User: The target is a DUF4367 domain-containing protein from Alicyclobacillaceae.

Target sequence: MQMPKEWHEAEVPEGGKLLRKESYEYQTDKGDFDIEVFENMKGEFYAIAVPRDDERLVIYGSNVTTSRALALSVVMEKIERE

Starting nanobody, numbered sequentially: DVQLVESGGGLVQAGGSLGLSCAASGTISSLNAMGWYRQAPGKQREMVATSSSLGITDYADSAKGRFTISRDNAKNTVYLQMNSLKPEDTAVYYCNYQEVDDAGDFAAYWGQGTQVTVSS

Predicted starting complex, target first:
Amino acid sequence: MQMPKEWHEAEVPEGGKLLRKESYEYQTDKGDFDIEVFENMKGEFYAIAVPRDDERLVIYGSNVTTSRALALSVVMEKIERE
Amino acid sequence: DVQLVESGGGLVQAGGSLGLSCAASGTISSLNAMGWYRQAPGKQREMVATSSSLGITDYADSAKGRFTISRDNAKNTVYLQMNSLKPEDTAVYYCNYQEVDDAGDFAAYWGQGTQVTVSS
Repeated sequence: MQMPKEWHEAEVPEGGKLLRKESYEYQTDKGDFDIEVFENMKGEFYAIAVPRDDERLVIYGSNVTTSRALALSVVMEKIERE
Repeated sequence: DVQLVESGGGLVQAGGSLGLSCAASGTISSLNAMGWYRQAPGKQREMVATSSSLGITDYADSAKGRFTISRDNAKNTVYLQMNSLKPEDTAVYYCNYQEVDDAGDFAAYWGQGTQVTVSS
């Protein structure tokens, strides 16, 4: 078995999925949010933002994109519109 | 629909510099990302640098410290300054535009590509 050079080149057992996740704190005057961006091995991204310490339990999601910057921008824009 | 006009590219010696430009026209969403991907012979297309309409940028590890993406939102134009070029930067560079429209639908558009060749 050859070691992968990049994470998206890793061999994944049949039926499995490998995702890379990056986490961000988004601090605003209206409140703080935890944002997670998921990347699959095809280079597609999806972001989820949740309020930190907010009893409303509102969850914001991006669409699947091929740009991490766009996925982040989508959830940040949804937060600003609320 | 979105149309992309790329300019720049060409042949340069190792250690040299090139600038790329890409202008988007048509129906442009206020929430979009633009940037460049590249593809060398026998390799998969890879992200080089992107910039969202909100100013969030991404760089591939191979580009950090050498390439700078910048953006003019008024002109819907993105620029890539490539410095300290190496032969391994030789590839076709493709402009990419992605957006999420008001209905939440994703769309992506690609330029025709411009050749960048770095000789040793």

Advisor: All structures and binding outcomes here are computed predictions, not assay results.

User: Determine whether predicted binding rises with serine in place of the nanobody's Ile56, which packs against target Ala69, Leu72 and Met76.

Advisor: No, predicted binding falls, and no reliable pose emerges. Serine is probably too small and polar to cover that hydrophobic helix surface. The starting design remains the parent.

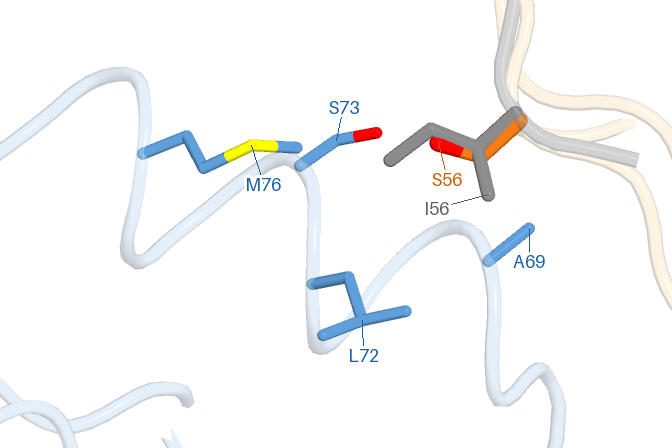
Serine in place of Ile56 near target Ala69, Leu72 and Met76, with the old side chain gray, the new orange and target residues blue. Each close-up shows one of several predicted models, with close polar atoms joined by dashes; the description keeps to bonds found in a majority of the models.

User: Is the target predicted to be bound less tightly with tyrosine in place of Phe106, which rests on target Thr65 and Leu70?

Advisor: No, more tightly in the prediction, so this becomes the parent. Tyrosine keeps both contacts and adds target Asn63. Nanobody Tyr37 gains a hydrogen bond to target Thr66, while nanobody Val100 loses target Leu70. A ring with a hydroxyl plausibly suits this polar loop.

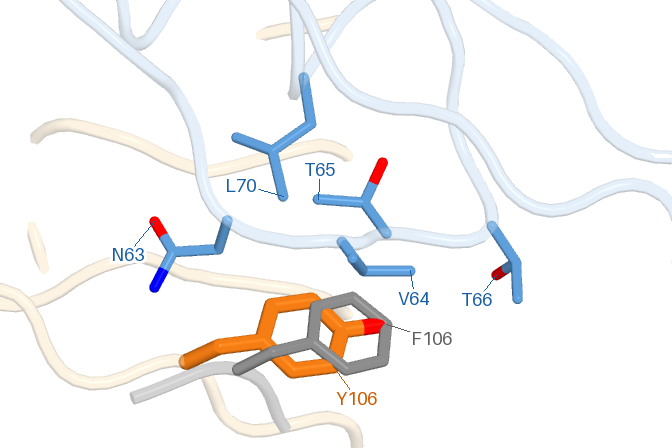
Tyrosine in place of Phe106, with target Asn63, Thr65, Thr66 and Leu70.

User: Is the binder expected to become less sticky with histidine in place of Leu31 and asparagine in place of Asp105? Leu31 contacts target Ser73, Val74 and Glu77; Asp105 grazes target Asn63.

Advisor: Yes, it is predicted to be far less sticky, with no dependable placement. A polar ring may fit the helix poorly, though either substitution could be responsible.

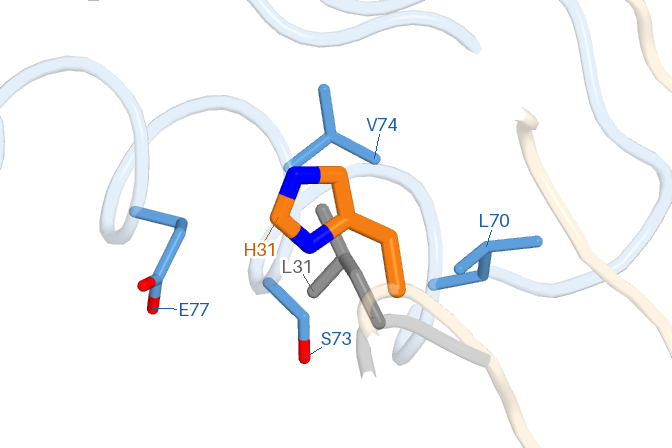
Histidine in place of Leu31, with target Ser73, Val74 and Glu77.

User: How is modelled recognition affected by tyrosine in place of Asp102 and tryptophan in place of Tyr106? Asp102 brushes target Arg81; Tyr106 lies against target Asn63, Thr65 and Leu70.

Advisor: Predicted recognition suffers. Tyr102 packs against target Arg81, while Trp106 contacts target Asn63 and Val64, bonding to the latter's backbone. The pose shifts, and hydrogen bonds from nanobody Tyr37, Asp58 and Gly104 disappear. Either bulkier residue may displace the binder.

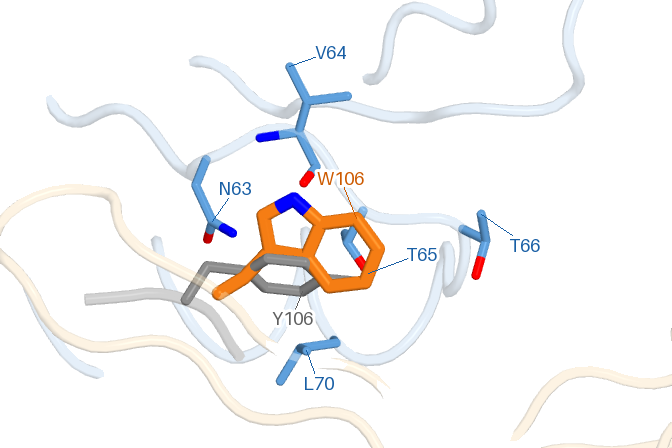
Tryptophan in place of Tyr106, with target Asn63 through Thr66 and Leu70.

User: Determine whether computed binding rises with isoleucine in place of Thr57 and glutamate in place of Gln98. Thr57 skims target Arg68; Gln98 packs and hydrogen-bonds with target Thr66.

Advisor: Yes, predicted binding rises greatly, and both substitutions enter the parent. Ile57 makes no steady contact. Glu98 hydrogen-bonds to the backbones and side chains of target Thr66 and Ser67 and touches target Leu70. Nanobody Tyr106 gains a bond to the backbone of target Thr66, though nanobody Tyr37 and Asp58 each lose a hydrogen bond. A carboxylate suits the amides and hydroxyls just before the helix, which may explain the gain, but glutamate is not tested alone.

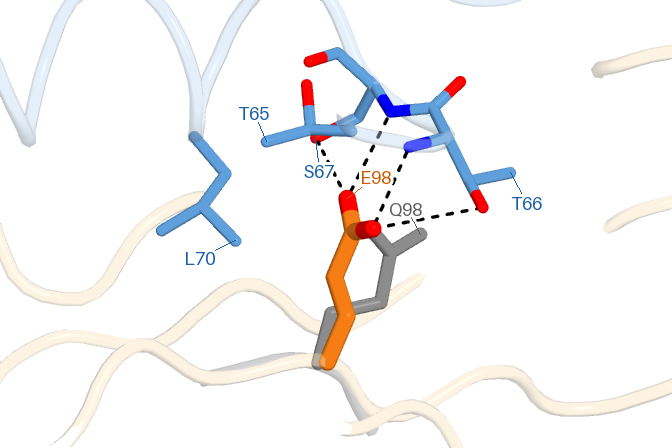
Glutamate in place of Gln98, with target Thr66, Ser67 and Leu70.

User: Is the target expected to be bound less tightly with methionine in place of Ser52 and tyrosine in place of Asp58? Ser52 touches target Ala69 and hydrogen-bonds to target Ser73; Asp58 forms a salt bridge with target Arg68.

Advisor: Yes, far less tightly by prediction, and the pose is uncertain. Methionine lacks serine's hydroxyl and may crowd the helix, although tyrosine could contribute.

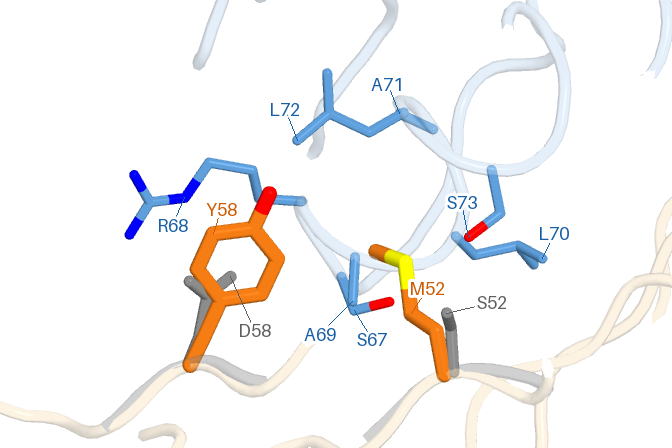
Methionine in place of Ser52 and tyrosine in place of Asp58, laid onto the parent's pose beside target Ser67 through Ser73.

User: Is the binder predicted to become less sticky with leucine in place of Ser52 and phenylalanine in place of Glu98? The old residues hydrogen-bond to target Ser73 and to target Thr66 and Ser67, respectively.

Advisor: Yes, it is expected to be much less sticky, with no convincing pose. Neither new side chain can make those bonds, and their bulk probably adds to the cost.

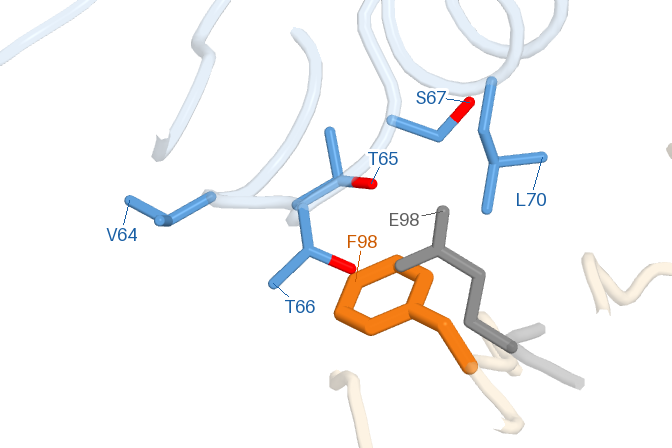
Phenylalanine in place of Glu98, with target Thr66, Ser67 and Leu70.

User: What happens to computed recognition with histidine in place of Leu54 and lysine in place of Val100? Leu54 leans on target Ser73, and Val100 on target Asn63 and Val74.

Advisor: Predicted recognition suffers badly, and no trustworthy pose appears. Both substitutions put polar groups where nonpolar side chains pack, so either could be at fault.

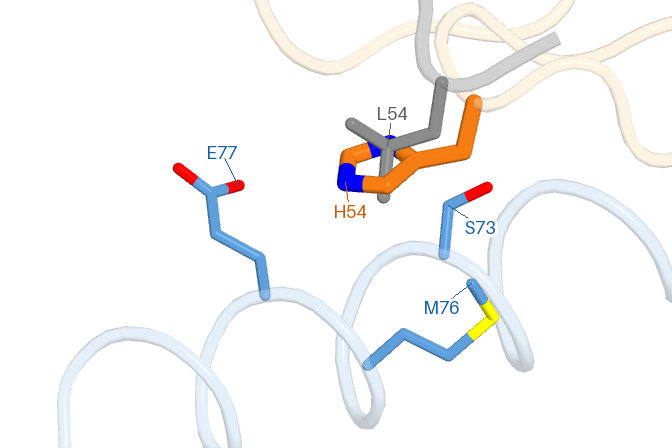
Histidine in place of Leu54, with target Ser73, Met76 and Glu77.

User: Determine whether modelled binding rises with histidine in place of Asp58, the salt-bridge partner of target Arg68.

Advisor: No, predicted binding stays about flat, so the parent stands. Histidine packs against target Arg68 and Ala69, apparently making up for the salt bridge.

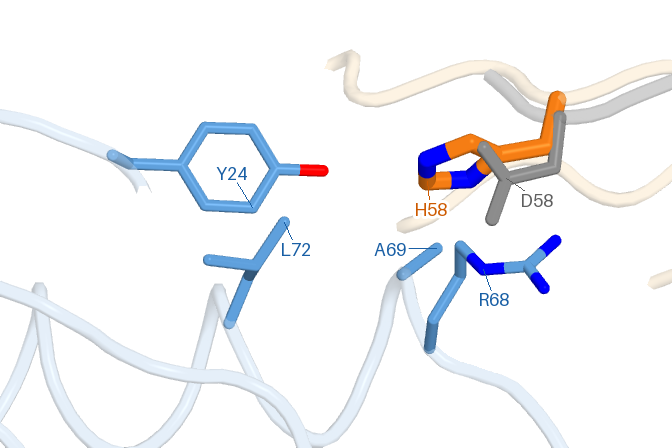
Histidine in place of Asp58, with target Arg68, Ala69 and Leu72.

User: Is the target predicted to be bound less tightly with serine in place of Thr50, which touches target Ser67, and isoleucine in place of Asp58, which pairs with target Arg68?

Advisor: No, about equally tightly in the model, and the parent is unchanged. Ser50 only grazes the target, Ile58 packs against target Arg68 and Ala69, and nanobody Ile56 reaches target Met76. Again, packing seems able to replace the charge pair.

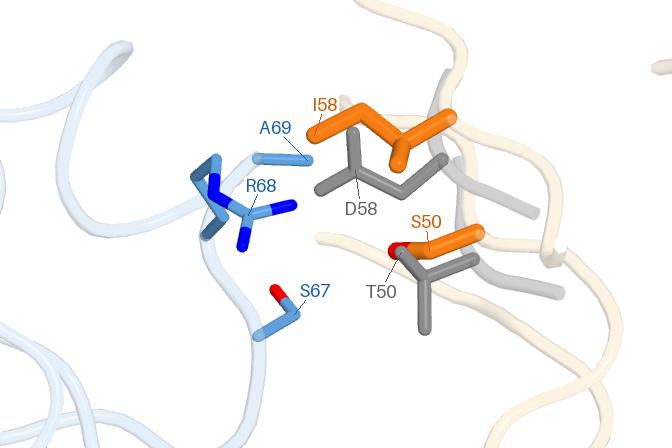
Serine in place of Thr50 and isoleucine in place of Asp58, with target Ser67, Arg68 and Ala69.

User: Is the binder expected to become less sticky with isoleucine in place of Leu31 and alanine in place of Val100? Leu31 now contacts target Leu70, Ser73, Val74 and Glu77; Val100 contacts target Asn63 and Val74.

Advisor: Yes, it is predicted to be less sticky. Ile31 and nanobody Tyr106 lose target Leu70, and Ala100 loses target Val74. Thinner coverage of this hydrophobic patch is the likely cause.

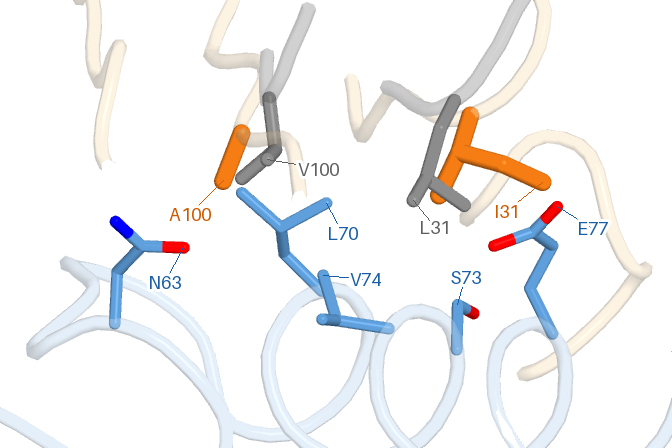
Isoleucine in place of Leu31 and alanine in place of Val100, with target Asn63, Leu70 and Val74.

User: How does predicted recognition respond to serine in place of Leu54 and aspartate in place of Ile56? Leu54 covers target Ser73, and Ile56 covers target Ala69 and Leu72.

Advisor: Modelled recognition suffers greatly, leaving no credible pose. Nonpolar packing against the helix is probably lost, as with serine alone at nanobody position 56.

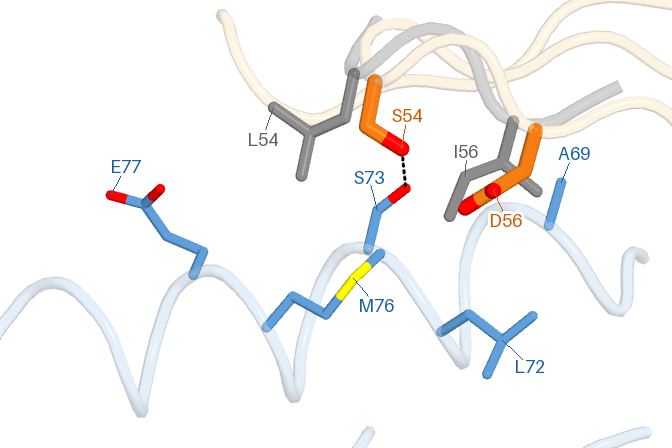
Serine in place of Leu54 and aspartate in place of Ile56, with target Ala69, Leu72 and Ser73.

User: Determine whether computed binding rises with tyrosine in place of Leu31, which spans the target helix from Leu70 to Glu77, and alanine in place of Asn32, which grazes target Leu70.

Advisor: No, predicted binding falls steeply. Tyr31 retains only target Glu77, Ala32 still grazes target Leu70, and nanobody Tyr37 and Tyr106 lose interactions with target Thr66. The ring may not fit leucine's space.

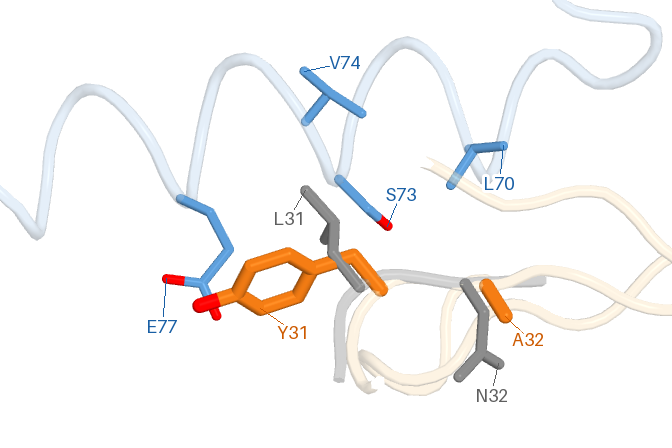
Tyrosine in place of Leu31 and alanine in place of Asn32, with target Leu70, Val74 and Glu77.

User: Is the target expected to be bound less tightly with tyrosine in place of Val100 and serine in place of Asp105? Val100 meets target Asn63 and Val74; Asp105 brushes target Asn63.

Advisor: Yes, much less tightly, the prediction suggests, with no well-defined pose. Tyrosine may be too large there, though serine's part is unresolved.

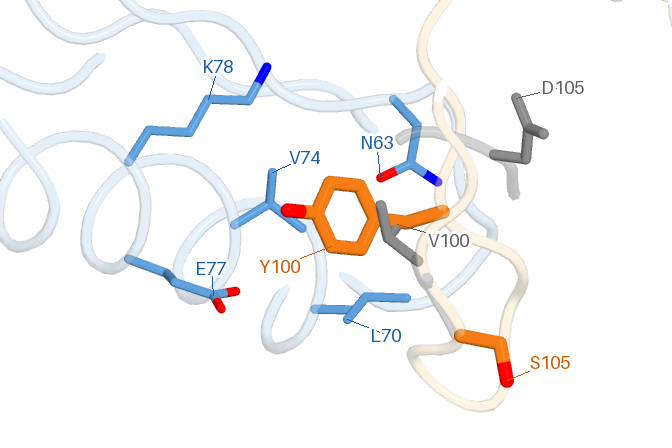
Tyrosine in place of Val100 and serine in place of Asp105, with target Asn63, Leu70 and Val74.

User: Is the binder predicted to become less sticky with valine in place of Leu54 and phenylalanine in place of Tyr106? Leu54 touches target Ser73; Tyr106 packs against target Asn63, Thr65 and Leu70 and hydrogen-bonds to target Thr66.

Advisor: Yes, predicted stickiness drops sharply. Both new residues keep the packing partners, but phenylalanine cannot make the hydrogen bonds. That fits tyrosine's earlier advantage, although the shorter valine may also matter.

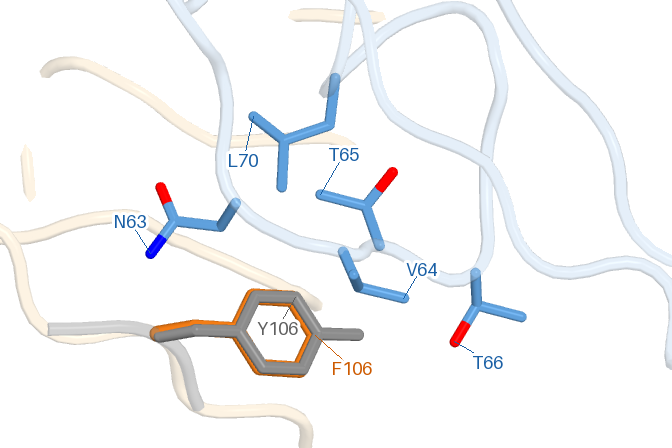
Phenylalanine in place of Tyr106, with target Asn63, Thr65, Thr66 and Leu70.

User: What is the predicted effect on recognition of methionine in place of Leu31 and aspartate in place of Asn32? Leu31 lies along the target helix, and Asn32 skims target Leu70.

Advisor: Computed recognition suffers severely. The pose moves, neither new residue holds a steady contact, and nanobody Tyr37 and Tyr106 lose interactions with the target loop. The contacts do not reveal which substitution drives this.

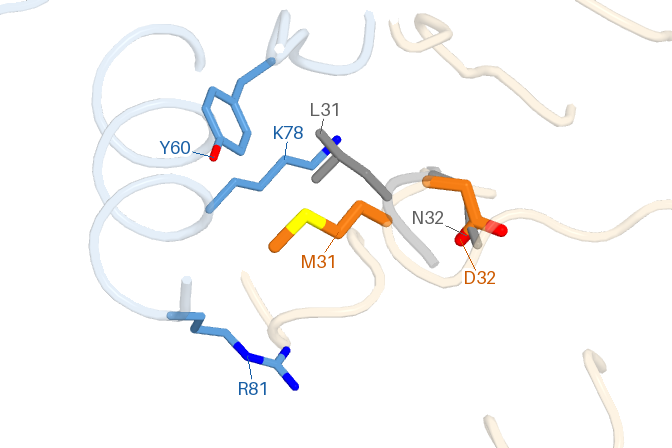
Methionine in place of Leu31 and aspartate in place of Asn32, with the parent laid onto the new pose near target Tyr60, Lys78 and Arg81.

User: Determine whether modelled binding rises with valine in place of Glu98, which bonds to target Thr66 and Ser67, and leucine in place of Val100, which touches target Asn63 and Val74.

Advisor: No, predicted binding falls heavily, and the placement is unreliable. Losing the carboxylate's hydrogen bonds is a likely reason, but leucine may also crowd its site.

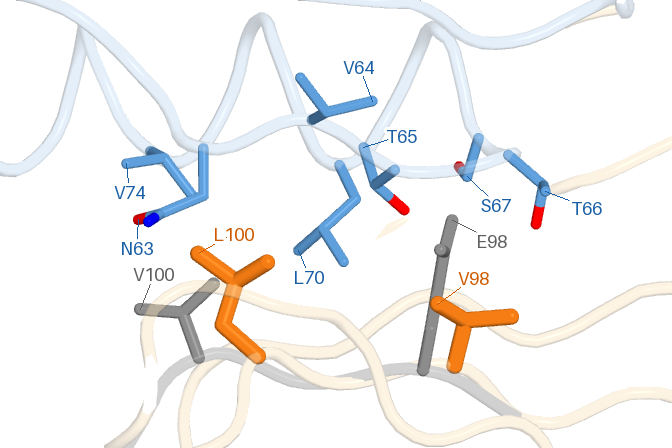
Valine in place of Glu98 and leucine in place of Val100, with target Asn63, Thr66, Ser67 and Val74.

User: Which design is best overall, and what does this target want?

Advisor: The best carries Ile57, Glu98 and Tyr106. It is predicted to bind far better than the start, with moderate confidence in its interface.

Final sequence: DVQLVESGGGLVQAGGSLGLSCAASGTISSLNAMGWYRQAPGKQREMVATSSSLGIIDYADSAKGRFTISRDNAKNTVYLQMNSLKPEDTAVYYCNYEEVDDAGDYAAYWGQGTQVTVSS

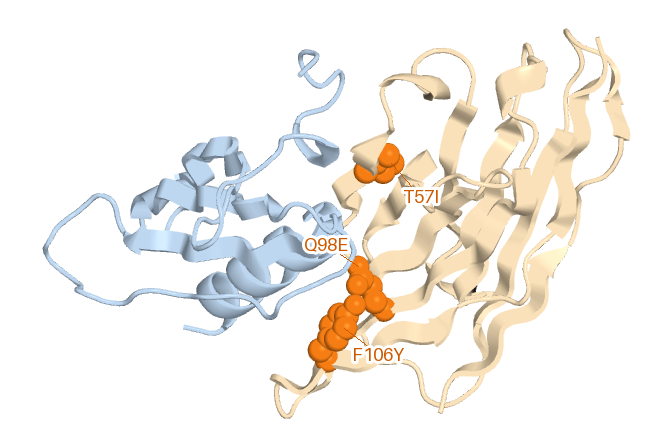
The final complex, with the target pale blue, the nanobody pale orange and side chains differing from the start as orange spheres.

The predictions favor hydrogen bonding to the target loop at Thr66 and Ser67, supplied by nanobody Glu98 and Tyr106 with support from Tyr37. Along the target helix, they favor compact nonpolar side chains: nanobody Leu31 and Val100 around target Val74, Leu54 on target Ser73, and Ile56 on target Ala69 and Leu72. Small, polar nanobody Ser52 also suits target Ser73. Nanobody position 58 tolerates histidine or isoleucine, so its salt bridge looks optional.

On the nanobody, the predictions argue against polar residues at 54 and 56, bulk at 52, nonpolar residues at 98, losing tyrosine at 106, and reshaping 31 or 100. Most of these warnings come from paired substitutions, so individual blame is uncertain.